# Antibody Fv substitutions against a Uma2 family endonuclease

The target is a Uma2 family endonuclease from a Terriglobia bacterium.

Target sequence: MGVATLISLEEYLSTSYRPDRDYLEGEVIERNVGKRKHGYAQAEIATWFGSRKRQLHLQPLTELRLQVTPTRVRIPDLVIARIPIPDEEVFTHPPYLCIEIMSPDDTMANLQDRLDDYLAFGVPNIWVIDPWKFRGWTITPAGWSTTPDQIMRTADNSLAMPLADVLLP

Starting Fv, numbered sequentially along each chain: VH: QVQLQQPGAELVKPGASVKLSCKASGYTFSEYDYHWVKQRPGHGLEWIGEIMLKFDMNNYNEKIQKKATLTADKSSSTAFMQLSSLTSEDSAVYYCARDDEDNYLDVWGAGTTVTVSS VL: DILLTQSPAILSVSPGERVSFSCRASQSVINALHWYQQRTNGSPRLLIKYASKLDSGIPSRFSGSGSGTDFTLSINSVESEDIANYYCQQSLNFPYTFGSGTKLEIK

Co-folded model of the target and the binder:
């Protein structure tokens, strides 16, 4: 693994990584490799939104770069964007919903740093989903709010995604 | 040997508070979640809440959310539950239990008997 | 809250008999249902996790089955050390809840 070498935003944006990486003030940051439960949840959530695309007018996207500040680029586990989606390879405006799926290798500090970027960017709906603990949270400036009935909702109450539909077979 | 150690008994007065301890040994304390369970005679088992140490987050049974406060001290490998404003209905055995992120309780303490009497 | 109803409250059987414990959930818990044994003056002991998976070190005479709302714990040949209370617990929704328990007695 390489020493952390600072690069320009321009160099980062012109580079394709596999898997893709975050950019934080010159530093290119590897994302955790997803385990089976993480990948399962990611695929099932994308399918849940994709199968409701016409009803909700929302498009799920994976591996999408969000330039959350002039010096920071994040790649959420899923982005849910209003249709029509922006004609941009890197989004510079907040999408409708960002979803982070927890993995055992996450630290609270790293996760919160990502969530703070989404909050400051102005993302109106931010979800954290833990497929191991079978839990979800909504994230607002007031903090983390639990979902005791295990149904993920957006602030406008326009949709409800049961965790059982996406975390369990 | 994996175990959770709890004091056997606590005698307390109504209106007081008590802080129950649950000391882990034989494994890495901070890699697990810890639950507290109340058992009164004739009332079965009641889940009080959990503390998720990896993320330093708590979840409580909302019916008791002002009664109990869950904390932990990683340096002493000890989970704590503070019960406040004690009444006779708080007289019970309180168990701590370990959860390896799978939502079942694989290791239990022996329990602390709390007796609230005037 | 998801209510777990265990029946009967007391099972009385002879040594060597097969016994089954019932746990019924007020709504589906899918397979997020676990079974514990508690002997007199003891703490609970995990037996079965996720409806049917035997925990390490539990005798093979114990088994679990079911999904959704109806779950069964079975002992295929009861031994005297099995005298205990048996509880089911769901972990699908908050708050986590336990069943009312079934006491196993030996005639």
């Amino acid at each position: 693994m390489g020493v952390a070498t600072l690069i320009s935003l321009e160099e980062y944006l012109s580079t394709s990584y596999r898997p893709d990486r975050d950019y934080l003030e010159g530093e290119v940051i590897e994302r955790n490799v997803g385990k089976r439960k993480h990948g399962y949840a990611q695929a099932e959530i994308a399918t849940w939104f994709g199968s409701r695309k016409r009803q909700l007018h929302l498009q799920p996207l994976t591996e999408l770069r969000l330039q959350v500040t002039p010096t920071r680029v994040r790649i959420p586990d899923l982005v849910i964007a209003r249709i029509p989606i922006p004609d941009e390879e890197v989004f510079t405006h907040p999408p409708y919903l960002c979803i982070e799926i927890m993995s055992p290798d996450d630290t609270m500090a790293n996760l919160q740093d990502r969530l703070d970027d989404y909050l400051a960017f102005g993302v109106p709906n931010i979800w954290v989903i833990d497929p191991w603990k079978f839990r979800g949270w909504t994230i607002t400036p007031a903090g983390w709010s639990t979902t005791p009935d295990q149904i993920m909702r957006t602030a406008d109450n326009s949709l409800a995604m049961p965790l059982a539909d996406v975390l369990l077979p | 040997q994996v175990q959770l150690q709890q004091p056997g008994a606590e005698l307390v007065k109504p209106g007081a508070s008590v802080k129950l301890s649950c000391k882990a040994s034989g494994y890495t304390f901070s890699e697990y979640d810890y639950h507290w369970v109340k058992q009164r005679p004739g009332h079965g088992l009641e889940w009080i809440g959990e503390i998720m140490l990896k993320f330093d987050m708590n979840n409580y049974n909302e019916k008791i959310q002002k009664k109990a406060t869950l904390t932990a001290d990683k340096s002493s490998s000890t989970a704590f539950m503070q019960l406040s404003s004690l009444t006779s209905e708080d007289s019970a055995v309180y168990y701590c239990a370990r959860d390896d992120e799978d939502n079942y309780l694989d290791v239990w303490g022996a329990g602390t008997t709390v007796t609230v009497s005037s | 809250d998801i209510l777990l109803t265990q029946s009967p409250a007391i099972l009385s059987v002879s040594p060597g008999e097969r016994v089954s414990f019932s746990c019924r959930a007020s709504q589906s818990v899918i397979n997020a249902l676990h079974w514990y044994q508690q002997r007199t003056n003891g703490s609970p002991r995990l037996l079965i996790k996720y409806a049917s998976k035997l925990d390490s070190g539990i005798p093979s005479r114990f088994s679990g089955s079911g999904s959704g709302t109806d779950f069964t714990l079975s002992i295929n040949s009861v031994e005297s050390e099995d005298i205990a209370n048996y509880y089911c617990q769901q972990s699908l929704n908050f708050p986590y809840t336990f069943g009312s328990g079934t006491k196993l007695e030996i005639k």

All structures and binding outcomes are computed predictions, and none has been measured.

1. Checked in silico, heavy-chain N103D + light-chain F94I looks like a downgrade. In the baseline, the starting Fv, Asn103 hydrogen-bonds to target Lys133, including its backbone, while Phe94 rests against target Arg135 and Pro148. The variant has no reliable docked structure, and the two effects cannot be separated.

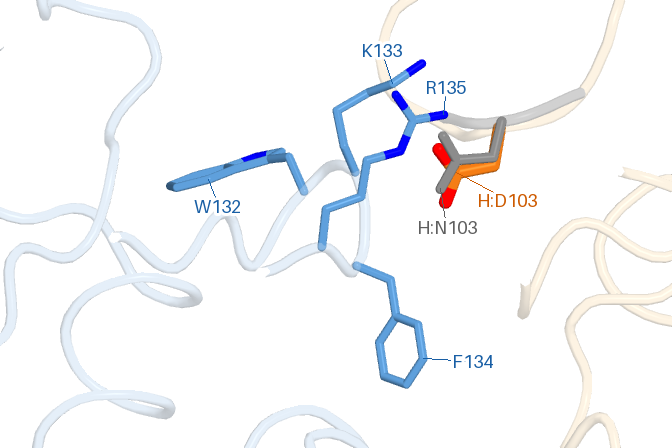
Heavy-chain N103D, overlaid on the baseline pose near target Lys133, with the old side chain gray, the new one orange and target residues blue. Only one of the repeated predictions is pictured each time, with dashes for its possible hydrogen bonds; a bond that most other predictions lack is treated as absent in the text.

2. The heavy-chain F55I + light-chain N93Y change is predicted to be neutral for binding. Ile55 keeps target Met102 and Met108 and trades Asp106 for Trp137, while Tyr93 settles against target Gln150. Heavy-chain Lys54 and Met57 lose some packing, which may cancel the gains. Neither substitution is kept.

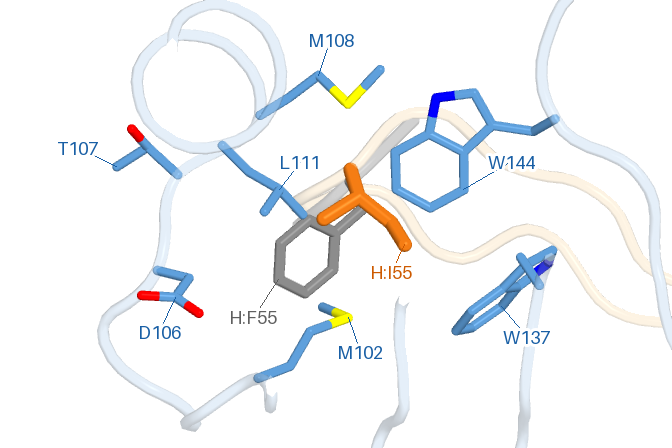
Heavy-chain F55I with target Met102, Asp106, Met108 and Trp137.

3. Predicted binding under heavy-chain E101I + light-chain F94Y + Y96K is severely impaired. Baseline Glu101 lies against target Lys133, and Tyr96 hydrogen-bonds to target Arg135. The variant cannot be placed reliably. Removing an acid and adding a lysine beside two basic residues is plausibly unfavorable, although no substitution is isolated.

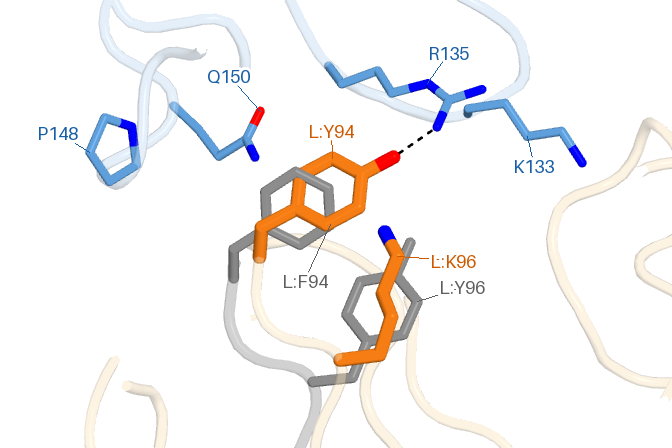
Light-chain F94Y + Y96K with target Lys133, Arg135 and Pro148.

4. Computationally, heavy-chain N103R + light-chain L92P + F94Y looks like a large downgrade. Its binding mode is uncertain. Arg103 would bring positive charge toward target Lys133. Pro92 could distort the loop where Leu92 contacts target Phe134 and hydrogen-bonds through its backbone to target Gln150. Tyr94 may also contribute.

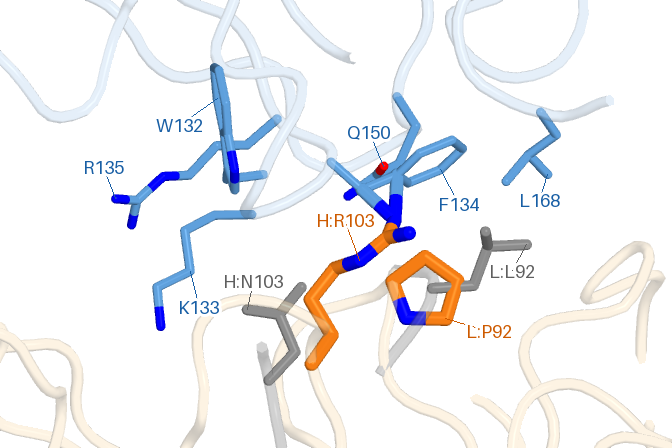
Heavy-chain N103R and light-chain L92P with target Lys133, Phe134 and Gln150.

5. The heavy-chain F55L + light-chain F94L change is predicted to help binding. Leu55 keeps target Met102 and exchanges Asp106 and Met108 for Trp137. Leu94 preserves the packing on target Arg135 and Pro148 and adds a backbone-to-backbone hydrogen bond with Pro148. Heavy-chain Lys54 and Met57 each shed a packing contact. The smaller side chains may allow a closer fit, but the gain belongs to the pair, which enters the baseline.

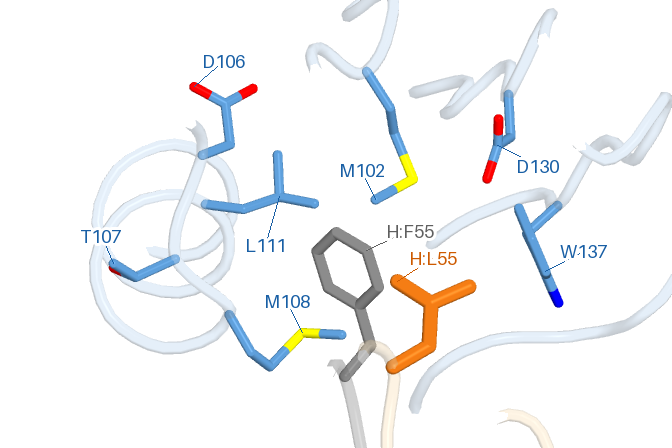
Heavy-chain F55L with target Met102, Met108 and Trp137.

6. Modelled binding under heavy-chain Y32H is preserved. Neither ring makes a persistent contact with the target from this CDR-H1 position, which probably explains the indifference. The baseline keeps Tyr32.

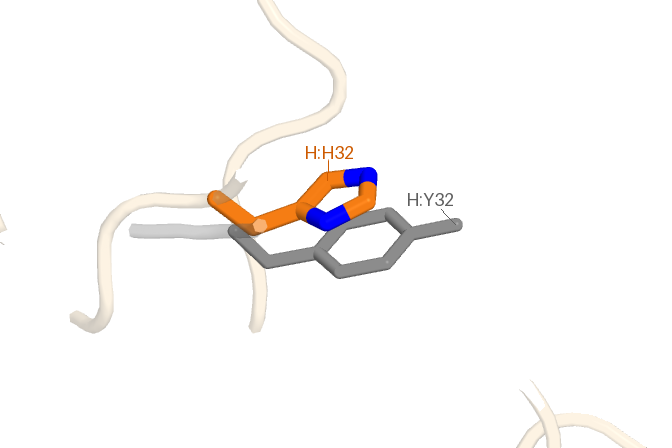
Heavy-chain Y32H, with no target residue near enough to be drawn.

7. Evaluated in silico, heavy-chain N103D alone looks like a large downgrade. Asn103 packs against target Lys133 and hydrogen-bonds to its backbone, whereas Asp103 yields no dependable complex. An acid might seem suited to a lysine, but heavy-chain residues 99 to 102 are already all acidic. Another negative charge may disturb this CDR-H3 loop.

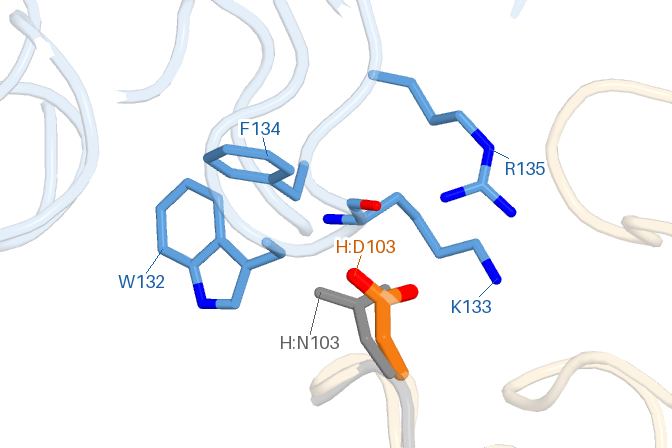
Heavy-chain N103D with target Trp132, Lys133, Phe134 and Arg135.

8. The heavy-chain D33Q + E50W + M52Y change is predicted to hurt binding badly. In the baseline, Asp33 forms a salt bridge with target Lys133, Glu50 bridges to both Lys133 and Arg135, and Met52 only grazes the target. The variant does not dock convincingly. Losing both acids while adding two bulky rings is a likely cause, though their shares are unknown.

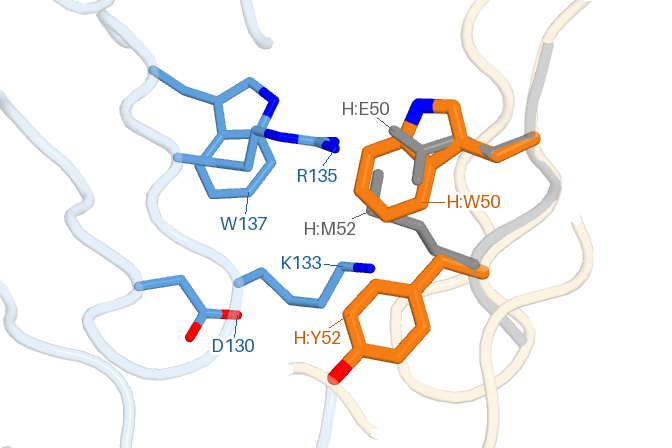
Heavy-chain E50W + M52Y, overlaid on the baseline pose, with target Lys133, Arg135 and Trp137.

9. Computed binding under light-chain L94K is severely impaired. Leu94 fits against target Arg135 and Pro148, but no reliable pose emerges with lysine. Positive charge beside Arg135, in place of nonpolar packing, probably accounts for the loss.

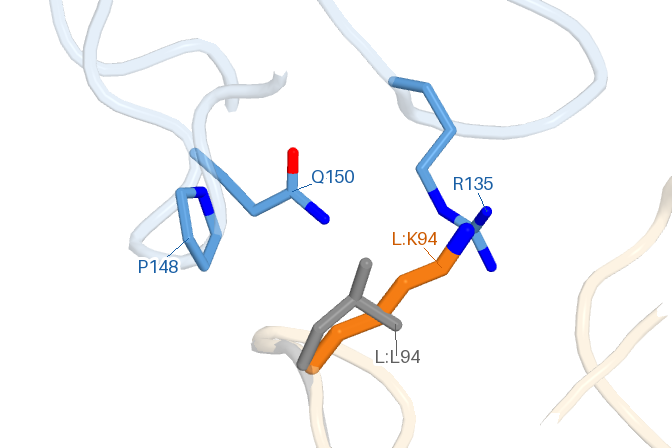
Light-chain L94K, overlaid on the baseline pose, with target Arg135, Pro148 and Gln150.

10. In silico, light-chain L94H + Y96W looks like a large downgrade. The placement of the Fv becomes uncertain. His94 puts a polar ring where leucine meets target Pro148, and the larger Trp96 lacks the hydroxyl suited to hydrogen bonding with target Arg135. Either could be responsible.

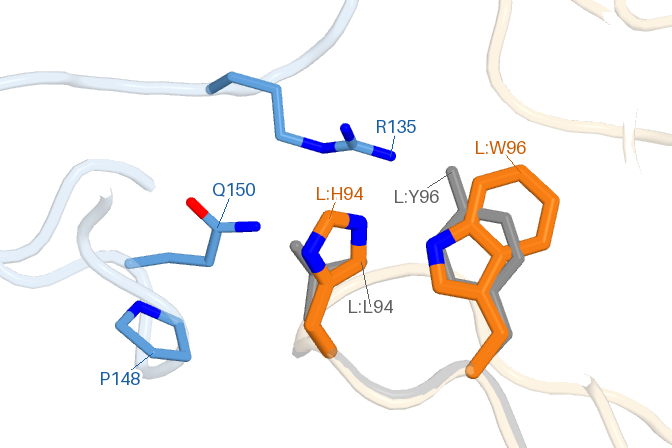
Light-chain L94H + Y96W, overlaid on the baseline pose, with target Arg135 and Pro148.

11. The heavy-chain L55Y + M57F + N103A change is expected to hurt binding sharply. Baseline Leu55 and Met57 together cover target Met102, Trp137 and Trp144. Two aromatic rings may crowd this hydrophobic patch, and Ala103 gives up the side-chain hydrogen bond to the target Lys133 backbone. With no trustworthy complex, the cause stays unresolved.

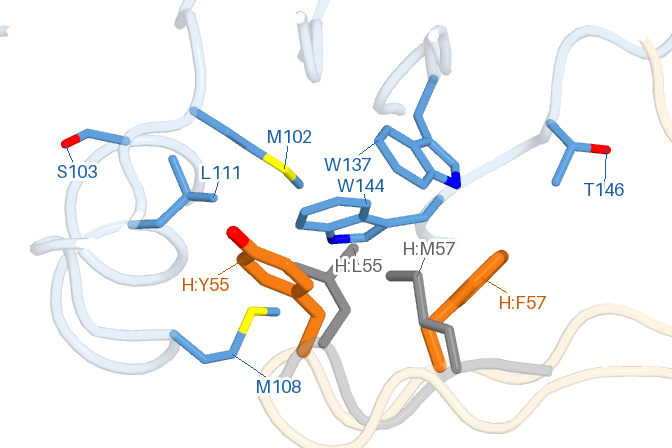
Heavy-chain L55Y + M57F with target Met102, Trp137 and Trp144.

12. Predicted binding under heavy-chain M57L + N103P + light-chain D55E is essentially preserved. Leu57 contacts target Trp137 and Trp144 as methionine does, and light-chain position 55 has no steady contact either way. Pro103 loses the Lys133 contacts and only brushes target Trp132. The heavy-chain Asp100 backbone now hydrogen-bonds to target Lys133, and heavy-chain Glu101 reaches target Pro104. However, light-chain Asn93 and Leu94 release target Asp149 and Pro148, respectively. The baseline is unchanged.

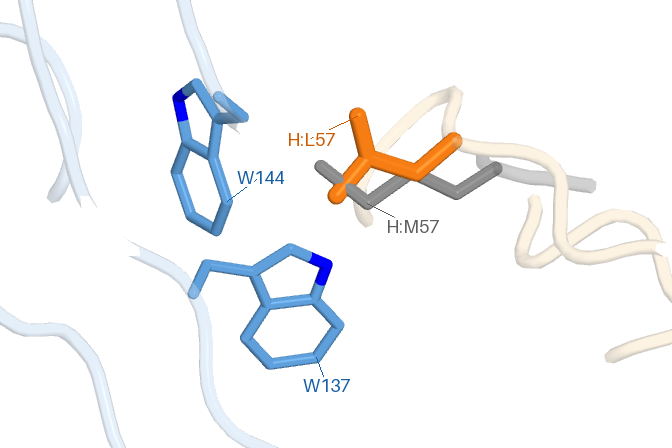
Heavy-chain M57L with target Trp137 and Trp144.

13. Checked in silico, heavy-chain N103P alone looks like an upgrade. Proline only skims target Trp132 and Lys133, so the asparagine's hydrogen bond is dispensable. Its ring may instead hold CDR-H3 in a favorable shape. The surrounding contacts shift as in variant 12, so they do not explain the different outcome, although the other substitutions there apparently offset the benefit. Pro103 joins the baseline.

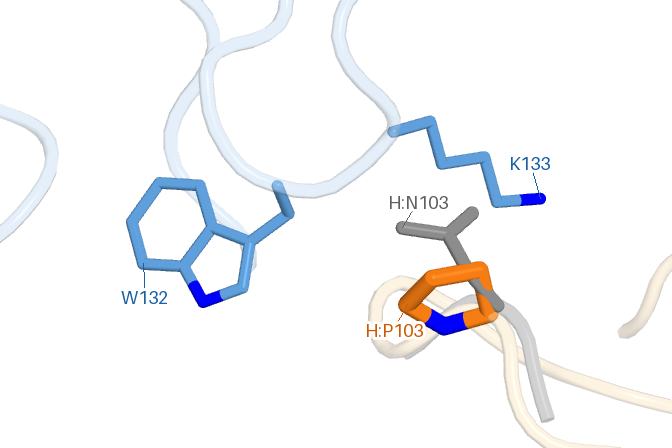
Heavy-chain N103P, with the earlier binder overlaid on the new pose, near target Trp132 and Lys133.

14. The heavy-chain D102G change is predicted to help binding. Asp102 lies at the fringe of target Trp132, and Gly102 likewise makes only glancing contacts, so the effect is probably indirect. The new contacts of heavy-chain Asp100 and Glu101 disappear, but heavy-chain Asp99 packs against target Lys133. The backbones of light-chain Leu92 and Leu94 also hydrogen-bond to target Gln150 and Pro148, respectively. Greater flexibility or less crowded charge may let the Fv seat better. Gly102 is carried forward.

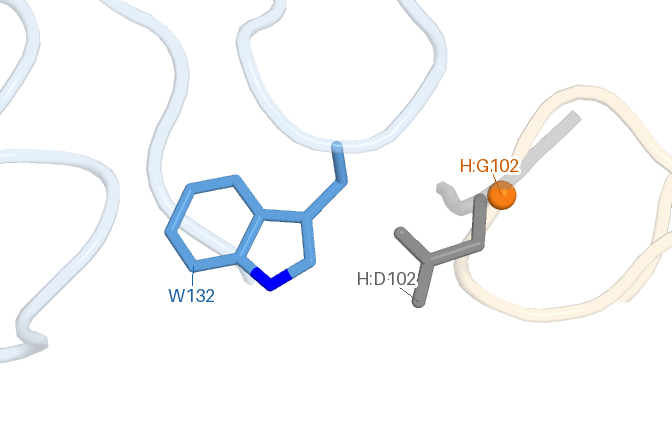
Heavy-chain D102G, with the earlier binder overlaid on the new pose, near target Trp132.

15. Modelled binding under heavy-chain M57L + light-chain A32L + L92M is improved. Leu57 maintains the contacts with target Trp137 and Trp144. Where Ala32 hardly reaches target Leu168, Leu32 packs against both Leu168 and Phe134. Met92 keeps Phe134 and adds target Ala164, while losing the backbone hydrogen bond to Gln150. Light-chain Tyr50 gains a hydrogen bond to target Lys37. Fuller hydrophobic coverage plausibly drives the gain, but the three substitutions are assessed, and kept, together.

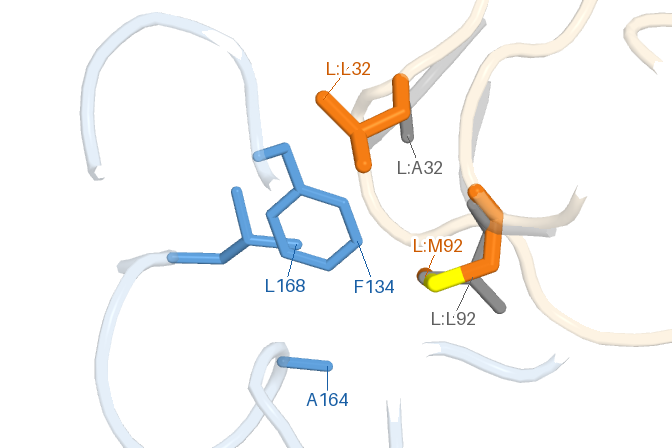
Light-chain L92M + A32L with target Phe134, Ala164 and Leu168.

The best design overall is variant 15, carrying heavy-chain F55L + M57L + D102G + N103P and light-chain A32L + L92M + F94L. It has a confidently modelled interface and is predicted to bind far better than the starting Fv.

Final sequence: VH: QVQLQQPGAELVKPGASVKLSCKASGYTFSEYDYHWVKQRPGHGLEWIGEIMLKLDLNNYNEKIQKKATLTADKSSSTAFMQLSSLTSEDSAVYYCARDDEGPYLDVWGAGTTVTVSS VL: DILLTQSPAILSVSPGERVSFSCRASQSVINLLHWYQQRTNGSPRLLIKYASKLDSGIPSRFSGSGSGTDFTLSINSVESEDIANYYCQQSMNLPYTFGSGTKLEIK

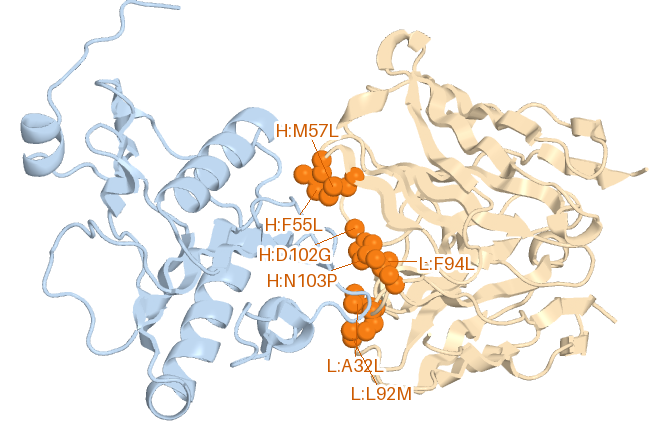
The final complex, with the target pale blue, the binder pale orange and side chains that differ from the start as orange spheres.

Against this target, the predictions favor an acidic center flanked by aliphatic packing. Heavy-chain Asp33 and Asp99 pair with target Lys133, while heavy-chain Glu50 and light-chain Tyr96 engage target Arg135. On one side, leucines at heavy-chain 55 and 57 join Met52 in covering target Met102, Met108, Trp137 and Trp144. On the other, light-chain Ile30, Leu32 and Met92 cover target Phe134, Ala164 and Leu168. Light-chain Leu94 suits target Arg135 and Pro148, and hydrogen bonds from heavy-chain Lys54 and light-chain Tyr50 reach target Pro104 and Lys37. Heavy-chain 102 and 103 fare best as glycine and proline, apparently by shaping the loop.

The clearest substitutions to avoid are lysine at light-chain 94 and aspartate at heavy-chain 103, each strongly disfavored alone. Replacing the central acids, adding other positive charges near them, or crowding the interface with larger rings also appears unfavorable, although that evidence comes only from combined substitutions.